Fitting an antibody to a tetracyclin repressor-like domain

A glutamate near the end of a helix stands out on this target, a tetracyclin repressor-like C-terminal domain-containing protein from unclassified Hydrogenophilales. The starting antibody Fv surrounds it with arginines and serines.

Target sequence: MISKAFAEDVPPLARLERFLDMAYLFQKQLKAHAGHILGCPFGNLANELSTQDDPIREKIQHIFAKLQNLLGGVLLAAQEAGDLAEDIDAGATAKAMLAYFEGVMLLAKNQNEPEVIRQLLPTMAQIRVTKR

Starting antibody: VH: QVQLKESGPGLVAPSQSLSITCTVSGFSIKFRRIHWVRQPPGKGLEWLGVINYKGNANYNSALMSRLSINRDNSKSQVFLKLNSLQTDDTAIYYCARLSLSGSKPRFYWGQGTLVTVSA VL: DIQMTQSPASLSASVGETVTITCRASENIRNSLAWYQHKQGKSPQLLVYNANNLAEGVPSRFSGSGSGTQFSLKINSLQPEDFGSYYCQHTGSNPRTFGGGTKLEIK

Predicted structure:
């Protein structure tokens, strides 16, 4: 799912938007089949086990680092294309985007409502952290 | 290994048009911008313009009435056209990738091509 | 369009001296400024980007400083290979305007 969302067949920021749409549809389908919004499995594990199991904490840190690098790479590609301003800190922006994504998934899971994702997640694509 | 190479006419008469082709290898120009810069003899560098992946260009305002930049991604080529030539358009013309994205800058310049505008 | 005013236009110095070249932007460009070295017969070479970051392979005797509208390139302990022309360039948005250049000559 992630590799398909970030395929380089469309402009970089369109890859991000496609990922957000896929994430919404996936959670909506999970609710239809399982009765609940399940959220991000890595976010769930991070919240439940980070103070309980150091090996799991470290493994989830690695997974989030890879996700941040993926988002950062898309933002760098957008700057290269001329679609994102050069004064945007791609790394800091990717971190902020990931934090926002996990927060939206947590809220949607808690409310058991896929509409939370549809309403909030698109704002992720508008997050910008400027280089100091 | 990244290479940009300019191919131009060498000598052109005044009032005619100049056409230069920039051929790129070692990276894809899809979703990337290419810049044009010139340097007249004995003078400084002059930014001419840039073209993005959509084919939209931004131009030096002093030259925009005479200047067009186009691209063909399938051939990995970018084209500069300058109309209504004058002798002060004599210069070395460069194409370049001038990217600050990523962990380090990717500044790649062509070797340049001299164009002389003379009767 | 953003204008870049570079000074001095020319500079004579001896090997071992320290020189400073300045660049002024017509409006706030934050840190979006690059410095280039350009020797006759060669393509321009990046020295400094984002005002104060040294490009890979550039000797540590080069340094950039400044932000906003005022920027400097400092070359400590000049070497014979440092003589040539230097340019600042706005890199934050289009147009990517160059300064007028500084020709650094051996005294």
């Amino acid at each position: 799912m992630i590799s398909k969302a970030f395929a380089e067949d469309v402009p970089p920021l369109a890859r991000l938007e496609r990922f957000l749409d896929m994430a919404y549809l996936f959670q909506k389908q999970l609710k239809a089949h399982a009765g609940h919004i399940l959220g991000c499995p890595f976010g769930n594990l991070a919240n439940e086990l980070s103070t309980q199991d150091d090996p799991i904490r470290e493994k989830i840190q690695h997974i989030f680092a890879k996700l941040q690098n993926l988002l950062g790479g898309v933002l760098l590609a957008a700057q290269e294309a001329g679609d994102l301003a050069e004064d945007i800190d791609a790394g800091a922006t990717a971190k902020a985007m990931l934090a926002y994504f996990e927060g939206v998934m947590l809220l949607a899971k808690n409310q058991n409502e896929p509409e939370v994702i549809r309403q909030l997640l698109p704002t992720m694509a508008q997050i910008r952290v400027t280089k100091r | 290994q990244v290479q940009l190479k300019e191919s131009g006419p060498g000598l052109v008469a005044p009032s005619q048009s100049l056409s230069i082709t920039c051929t790129v290898s070692g990276f894809s120009i899809k979703f990337r911008r290419i810049h044009w810069v010139r340097q007249p003899p004995g003078k400084g560098l002059e930014w001419l313009g840039v073209i993005n992946y959509k084919g939209n260009a931004n131009y030096n305002s002093a030259l925009m009435s005479r200047l067009s930049i186009n691209r063909d991604n399938s051939k990995s080529q970018v084209f500069l056209k300058l109309n209504s030539l004058q002798t002060d358009d004599t210069a070395i013309y460069y194409c370049a990738r001038l990217s600050l994205s990523g962990s380090k800058p990717r500044f790649y310049w062509g070797q340049g091509t001299l164009v002389t505008v003379s009767a | 369009d953003i204008q870049m005013t570079q000074s001095p236009a020319s500079l004579s110095a001896s090997v071992g001296e320290t020189v400073t070249i300045t660049c002024r932007a017509s409006e706030n460009i934050r840190n979006s400024l690059a410095w280039y070295q350009h020797k006759q017969g060669k393509s321009p070479q990046l020295l400094v980007y984002n005002a104060n970051n040294l490009a890979e392979g550039v000797p540590s005797r080069f340094s950039g400083s400044g932000s906003g509208t005022q920027f400097s390139l400092k070359i400590n302990s000049l070497q014979p290979e440092d003589f040539g022309s230097y340019y600042c360039q706005h890199t934050g948005s289009n147009p990517r305007t160059f300064g007028g250049g500084t020709k650094l000559e051996i005294k």

Numbering runs sequentially along each chain. Antibody residues are marked heavy or light, and all others belong to the target. That glutamate is Glu80, and the site extends to Glu86 in the following loop and to a patch around Pro11.

All structures here are computed, as is every verdict on whether binding rises, falls or holds. Each variant is compared with the template, the best design so far.

Would heavy Arg32Trp with light Arg96Tyr change how the antibody binds? Prediction: yes, it binds far more weakly. The arginines form salt bridges with Glu80 and Glu86 respectively, and the variant has no reliable pose. Losing charges that suit these acids may be the cause, as may the added bulk, but neither mutation can be blamed individually.

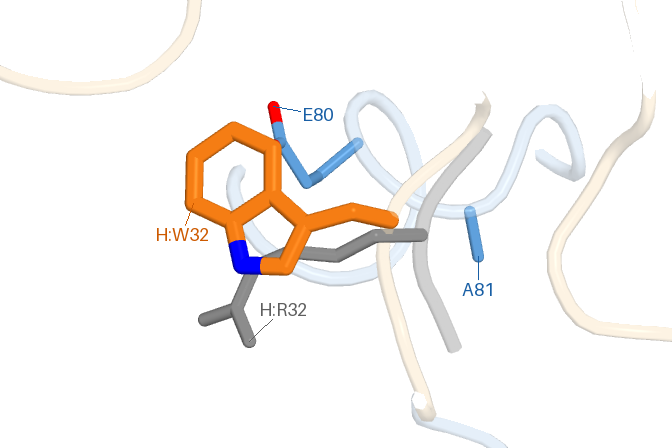
Heavy Arg32Trp laid onto the template's pose near Glu80 and Ala81, with the old side chain gray, the new one orange and target residues blue. Dashes in these pictures mark polar contacts in a single prediction; the text follows the consensus of the predictions, so the two can differ.

What should we expect from light Arg96Gly alone? Prediction: probably unchanged binding. The CDR-L3 salt bridge to Glu86 disappears, and glycine makes no lasting contact. That bridge seems dispensable here, perhaps because heavy Arg33 also pairs with Glu86.

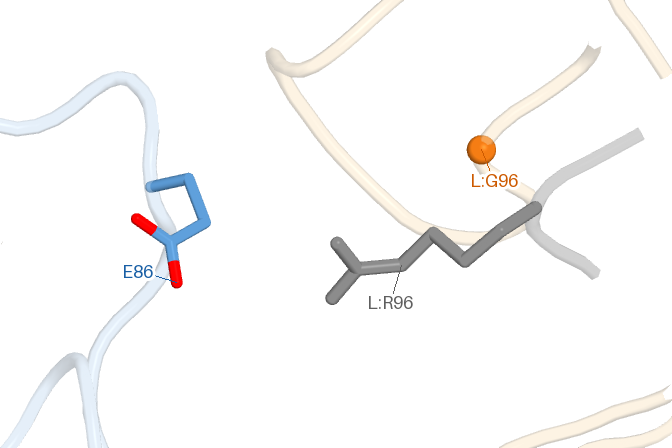
Light Arg96Gly beside target Glu86.

Is there any benefit from heavy Asn52Lys? Prediction: no benefit, no harm. In CDR-H2, the asparagine only grazes Ala81, while lysine rests against Gly82. The new charge finds no acidic partner, which may be why it adds nothing.

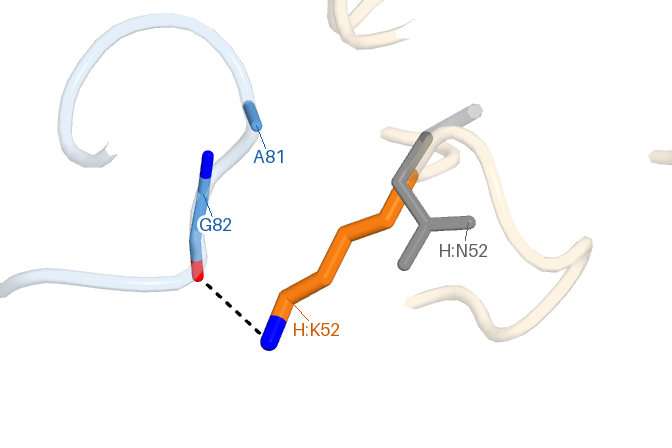
Heavy Asn52Lys with target Ala81 and Gly82.

Would heavy Tyr53His with light Arg30Trp make a difference? Prediction: yes, much weaker binding. The tyrosine lies against Pro11, Ala81 and Asp83 and hydrogen-bonds to Asp83, whereas the arginine just brushes Asp87, Thr130 and Lys131. No dependable pose emerges. The tyrosine has more to lose, though the bulky tryptophan could also be responsible.

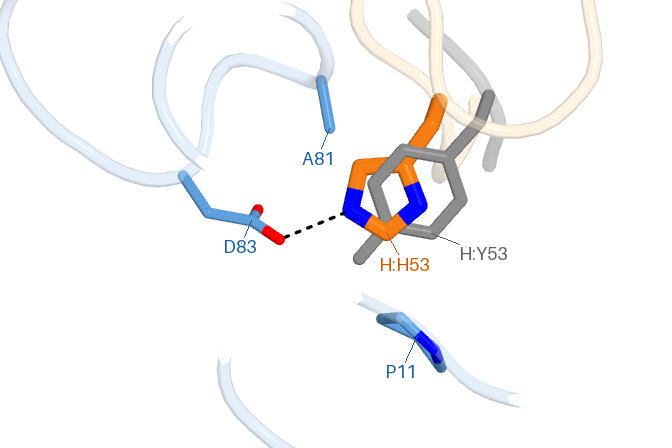
Heavy Tyr53His with target Pro11, Ala81 and Asp83.

What is the likely outcome of light Gly92Asp? Prediction: greatly diminished binding. This CDR-L3 glycine lightly touches Glu86, and with aspartate the complex has no convincing pose. A negative charge beside the glutamate plausibly repels it, and there may be little room for any side chain.

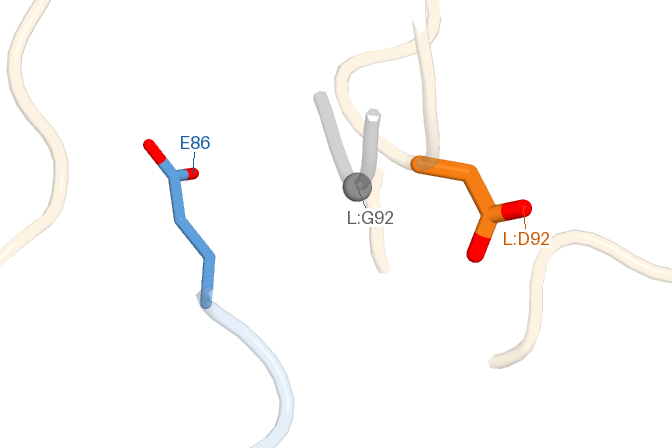
Light Gly92Asp near target Glu86.

Does anything come of heavy Arg33Gln with light Asn31Ser? Prediction: yes, a binding benefit. In CDR-H1, glutamine gives up the arginine's salt bridge to Glu86 but still hydrogen-bonds to the Gln79 backbone, and its own backbone bonds to that of Glu80. The serine grazes Arg132, where asparagine had no stable contact.

Nearby, heavy Phe31 reaches Asp9, heavy Asn52 meets Gly82, and heavy Tyr53 gains a backbone hydrogen bond with Ala81. The heavy loops may be seating more snugly, though the credit cannot be divided. Both mutations enter the template.

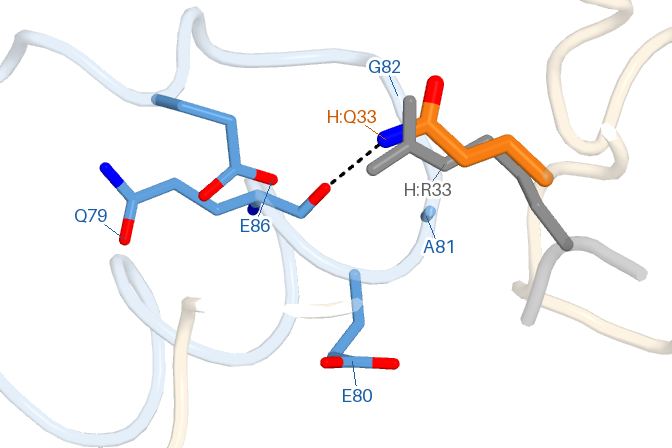
Heavy Arg33Gln with target Gln79, Glu80, Ala81, Gly82 and Glu86.

Would heavy Gln33Tyr with heavy Leu100Tyr alter binding? Prediction: yes, it becomes far weaker. The glutamine sits against the backbone at the helix end, and the leucine in CDR-H3 skims Glu86. With both replaced, no trustworthy pose is found. A rigid ring may crowd the helix end, but either tyrosine could be at fault.

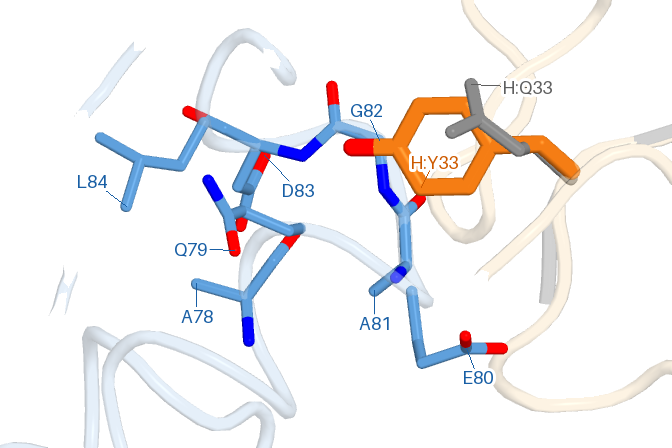
Heavy Gln33Tyr laid onto the template's pose beside target Ala78 through Leu84.

What can we expect of heavy Ser99Phe? Prediction: probably improved binding. This CDR-H3 serine hydrogen-bonds to Glu80, while phenylalanine spreads across Leu76, Gln79, Glu80 and Glu86. The heavy Leu100 backbone now bonds to Glu86, and heavy Ser101 switches from Glu80 to Glu86 and Lys131.

Hydrogen bonds from heavy Gln33 to Gln79 and light Arg30 to Lys131 are lost. Covering the leucine and the hydrocarbon stems of the polar residues apparently outweighs that cost. This variant becomes the template.

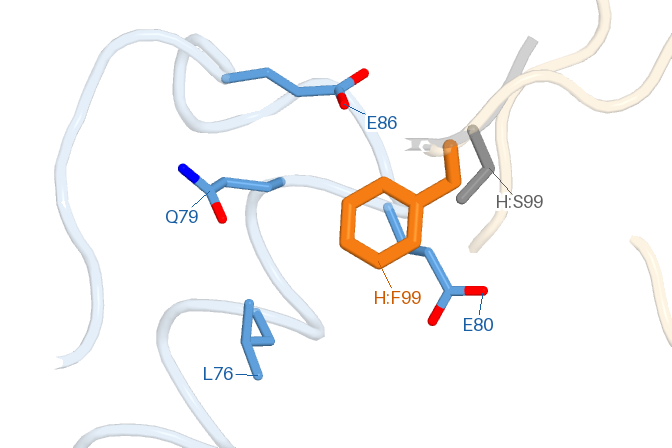
Heavy Ser99Phe with target Leu76, Gln79, Glu80 and Glu86.

Is there any gain from heavy Gly102Ser with light Arg96Lys? Prediction: neither gain nor loss. Serine presses on Leu76, which glycine hardly reached, and lysine keeps the Glu86 salt bridge. Heavy Gln33 settles against Ala81 and Gly82, but the hydrogen bonds from heavy Leu100 to Glu86 and heavy Ser101 to Lys131 go. These shifts may cancel out.

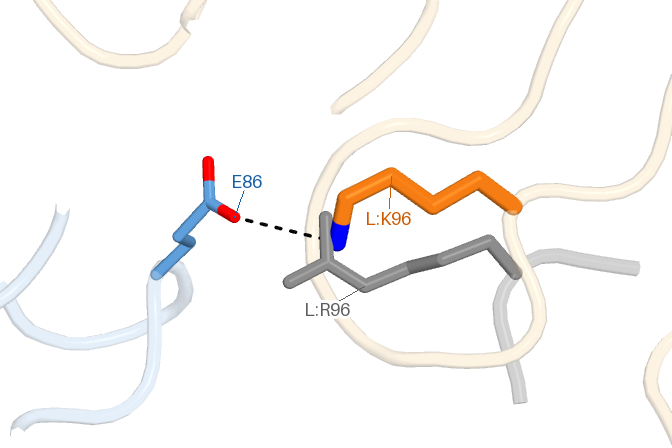
Light Arg96Lys, one of the paired mutations, beside target Glu86.

Would light Arg96Lys by itself bind any differently? Prediction: essentially no differently. The positive charge still pairs with Glu86, and the same surrounding contacts come and go. Those shifts therefore do not need heavy Ser102, whose contact with Leu76 seems to add little.

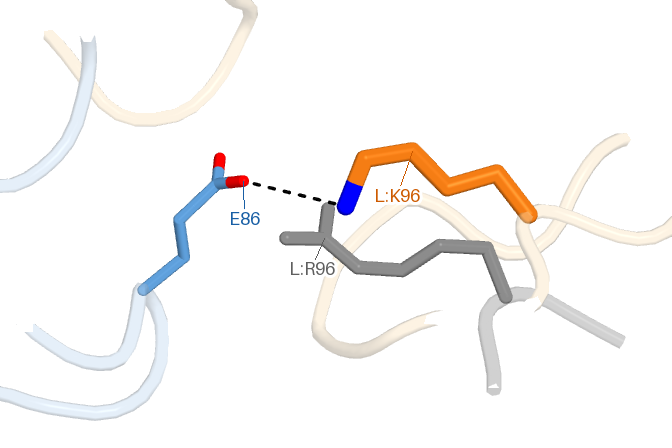
Light Arg96Lys with target Glu86.

What is the expected result of heavy Gln33Arg with heavy Arg106Ser? Prediction: probably unchanged binding. The restored arginine bridges to Glu86 and lies against Glu80 and Ala81, while heavy position 106 only skims Glu80 either way. Heavy Ser101 gains a backbone bond to Lys131, but heavy Phe31 and heavy Tyr53 lose theirs to Ala81, and heavy Asn52 leaves Gly82. It looks like an even trade, so glutamine is not clearly superior in this setting.

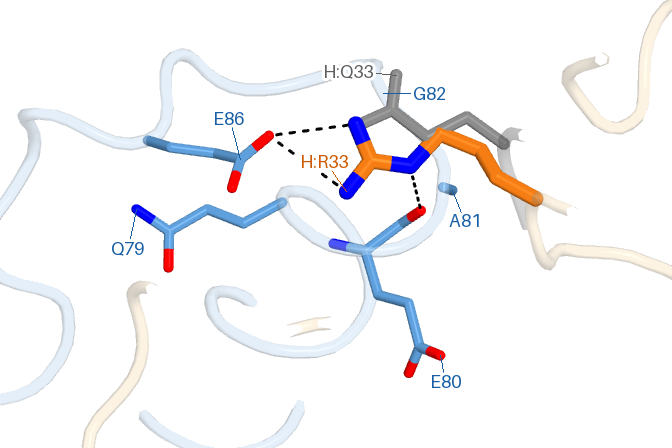
Heavy Gln33Arg with target Gln79, Glu80, Ala81, Gly82 and Glu86.

Does light Ser93Asn bring any benefit? Prediction: it neither helps nor hurts. Both small polar side chains merely brush Ala85 and Asp87, suggesting a peripheral position. Heavy Gln33 again picks up packing on Ala81 and Gly82, to no evident advantage.

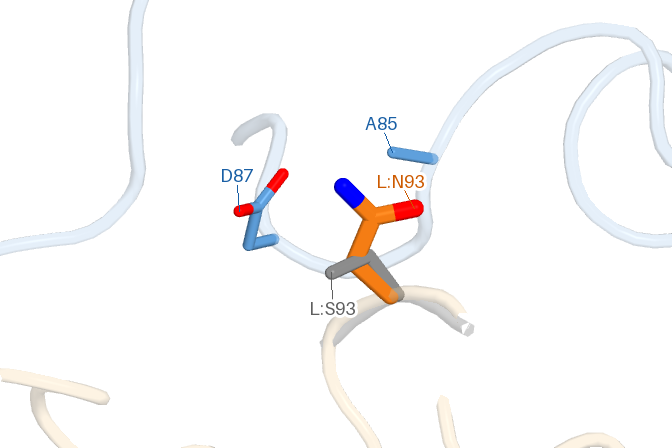
Light Ser93Asn near target Ala85 and Asp87.

Would heavy Leu100Gln with heavy Gly102Met affect binding? Prediction: yes, it weakens sharply. Glutamine loses the leucine's backbone bond to Glu86, and methionine grazes Lys131 instead of Leu76. Heavy Ser101 loses a hydrogen bond to Glu86, and CDR-H2 loosens at Ala81 and Gly82. Either mutation might reshape CDR-H3 and shift the whole fit.

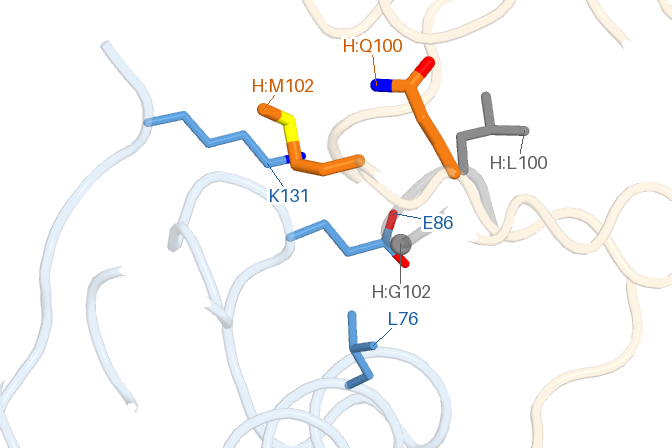
Heavy Leu100Gln and heavy Gly102Met with target Leu76, Glu86 and Lys131.

What should follow from heavy Phe99Val with light Arg96Pro? Prediction: greatly diminished binding. Valine retains only Glu80 from the ring's broad footprint, and proline drops the Glu86 salt bridge. Heavy Leu100 and heavy Ser101 lose bonds to Glu86 and Lys131, and a new salt bridge from heavy Arg106 to Glu80 fails to compensate. Since glycine was tolerated at light 96, the missing ring is the likelier cause, although proline could distort CDR-L3.

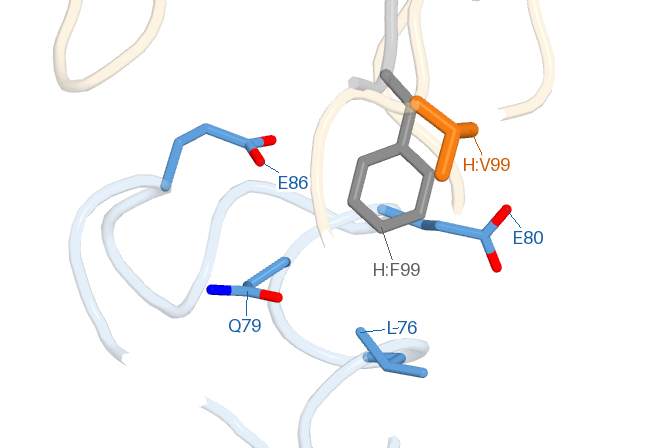
Heavy Phe99Val with target Leu76, Gln79, Glu80 and Glu86.

Is there any benefit from heavy Phe31Val? Prediction: none, it is a liability. In CDR-H1, phenylalanine covers Val10, Pro11 and Pro12 and shares a backbone hydrogen bond with Ala81. Valine only brushes Glu8, Glu80 and Ala81, and small gains elsewhere fall short. It is hydrophobic too, but seemingly too short for this patch.

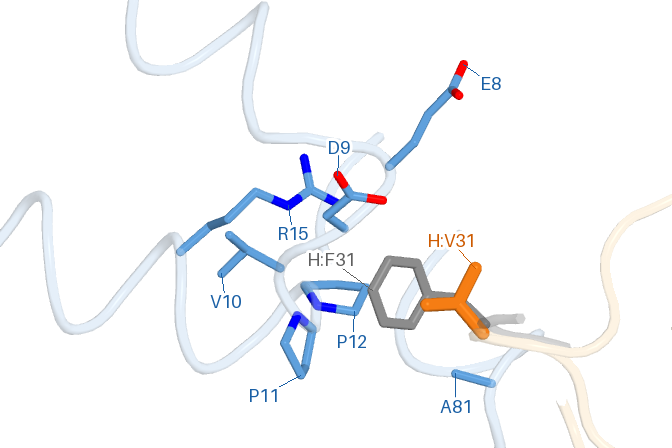
Heavy Phe31Val with target Glu8 through Pro12, Arg15 and Ala81.

The best design carries heavy Arg33Gln, heavy Ser99Phe and light Asn31Ser. It is predicted to bind far better than the start, with moderate confidence in the modelled interface.

Final antibody: VH: QVQLKESGPGLVAPSQSLSITCTVSGFSIKFRQIHWVRQPPGKGLEWLGVINYKGNANYNSALMSRLSINRDNSKSQVFLKLNSLQTDDTAIYYCARLFLSGSKPRFYWGQGTLVTVSA VL: DIQMTQSPASLSASVGETVTITCRASENIRSSLAWYQHKQGKSPQLLVYNANNLAEGVPSRFSGSGSGTQFSLKINSLQPEDFGSYYCQHTGSNPRTFGGGTKLEIK

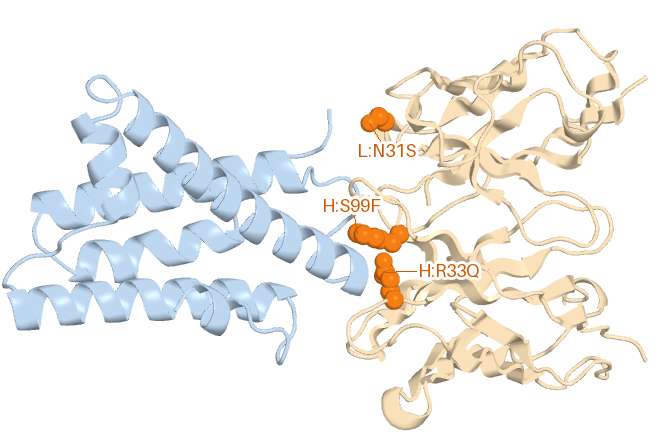
The final complex, with the target pale blue, the antibody pale orange and the changed side chains as orange spheres.

The predictions favor aromatic cover on two surfaces: heavy Phe31 on the Val10 to Pro12 patch, and heavy Phe99 across Leu76, Gln79, Glu80 and Glu86. Heavy Tyr53 adds packing and a hydrogen bond to Asp83. Heavy Arg32 and heavy Arg97 pair with Glu80, though neither was tested alone. Glutamine or arginine suits heavy 33, and light 96 is forgiving, accepting arginine, lysine or, in the starting design, glycine.

They also favor keeping light Gly92, whose backbone bonds with Glu86 and Asp87, and preserving CDR-H3 around heavy Leu100 and heavy Ser101. Avoid an acid at light 92 and a short side chain at heavy 31. On the less certain evidence of paired mutations, avoid shrinking heavy 99, replacing heavy Tyr53, or adding bulky rings at heavy 32, 33 and 100.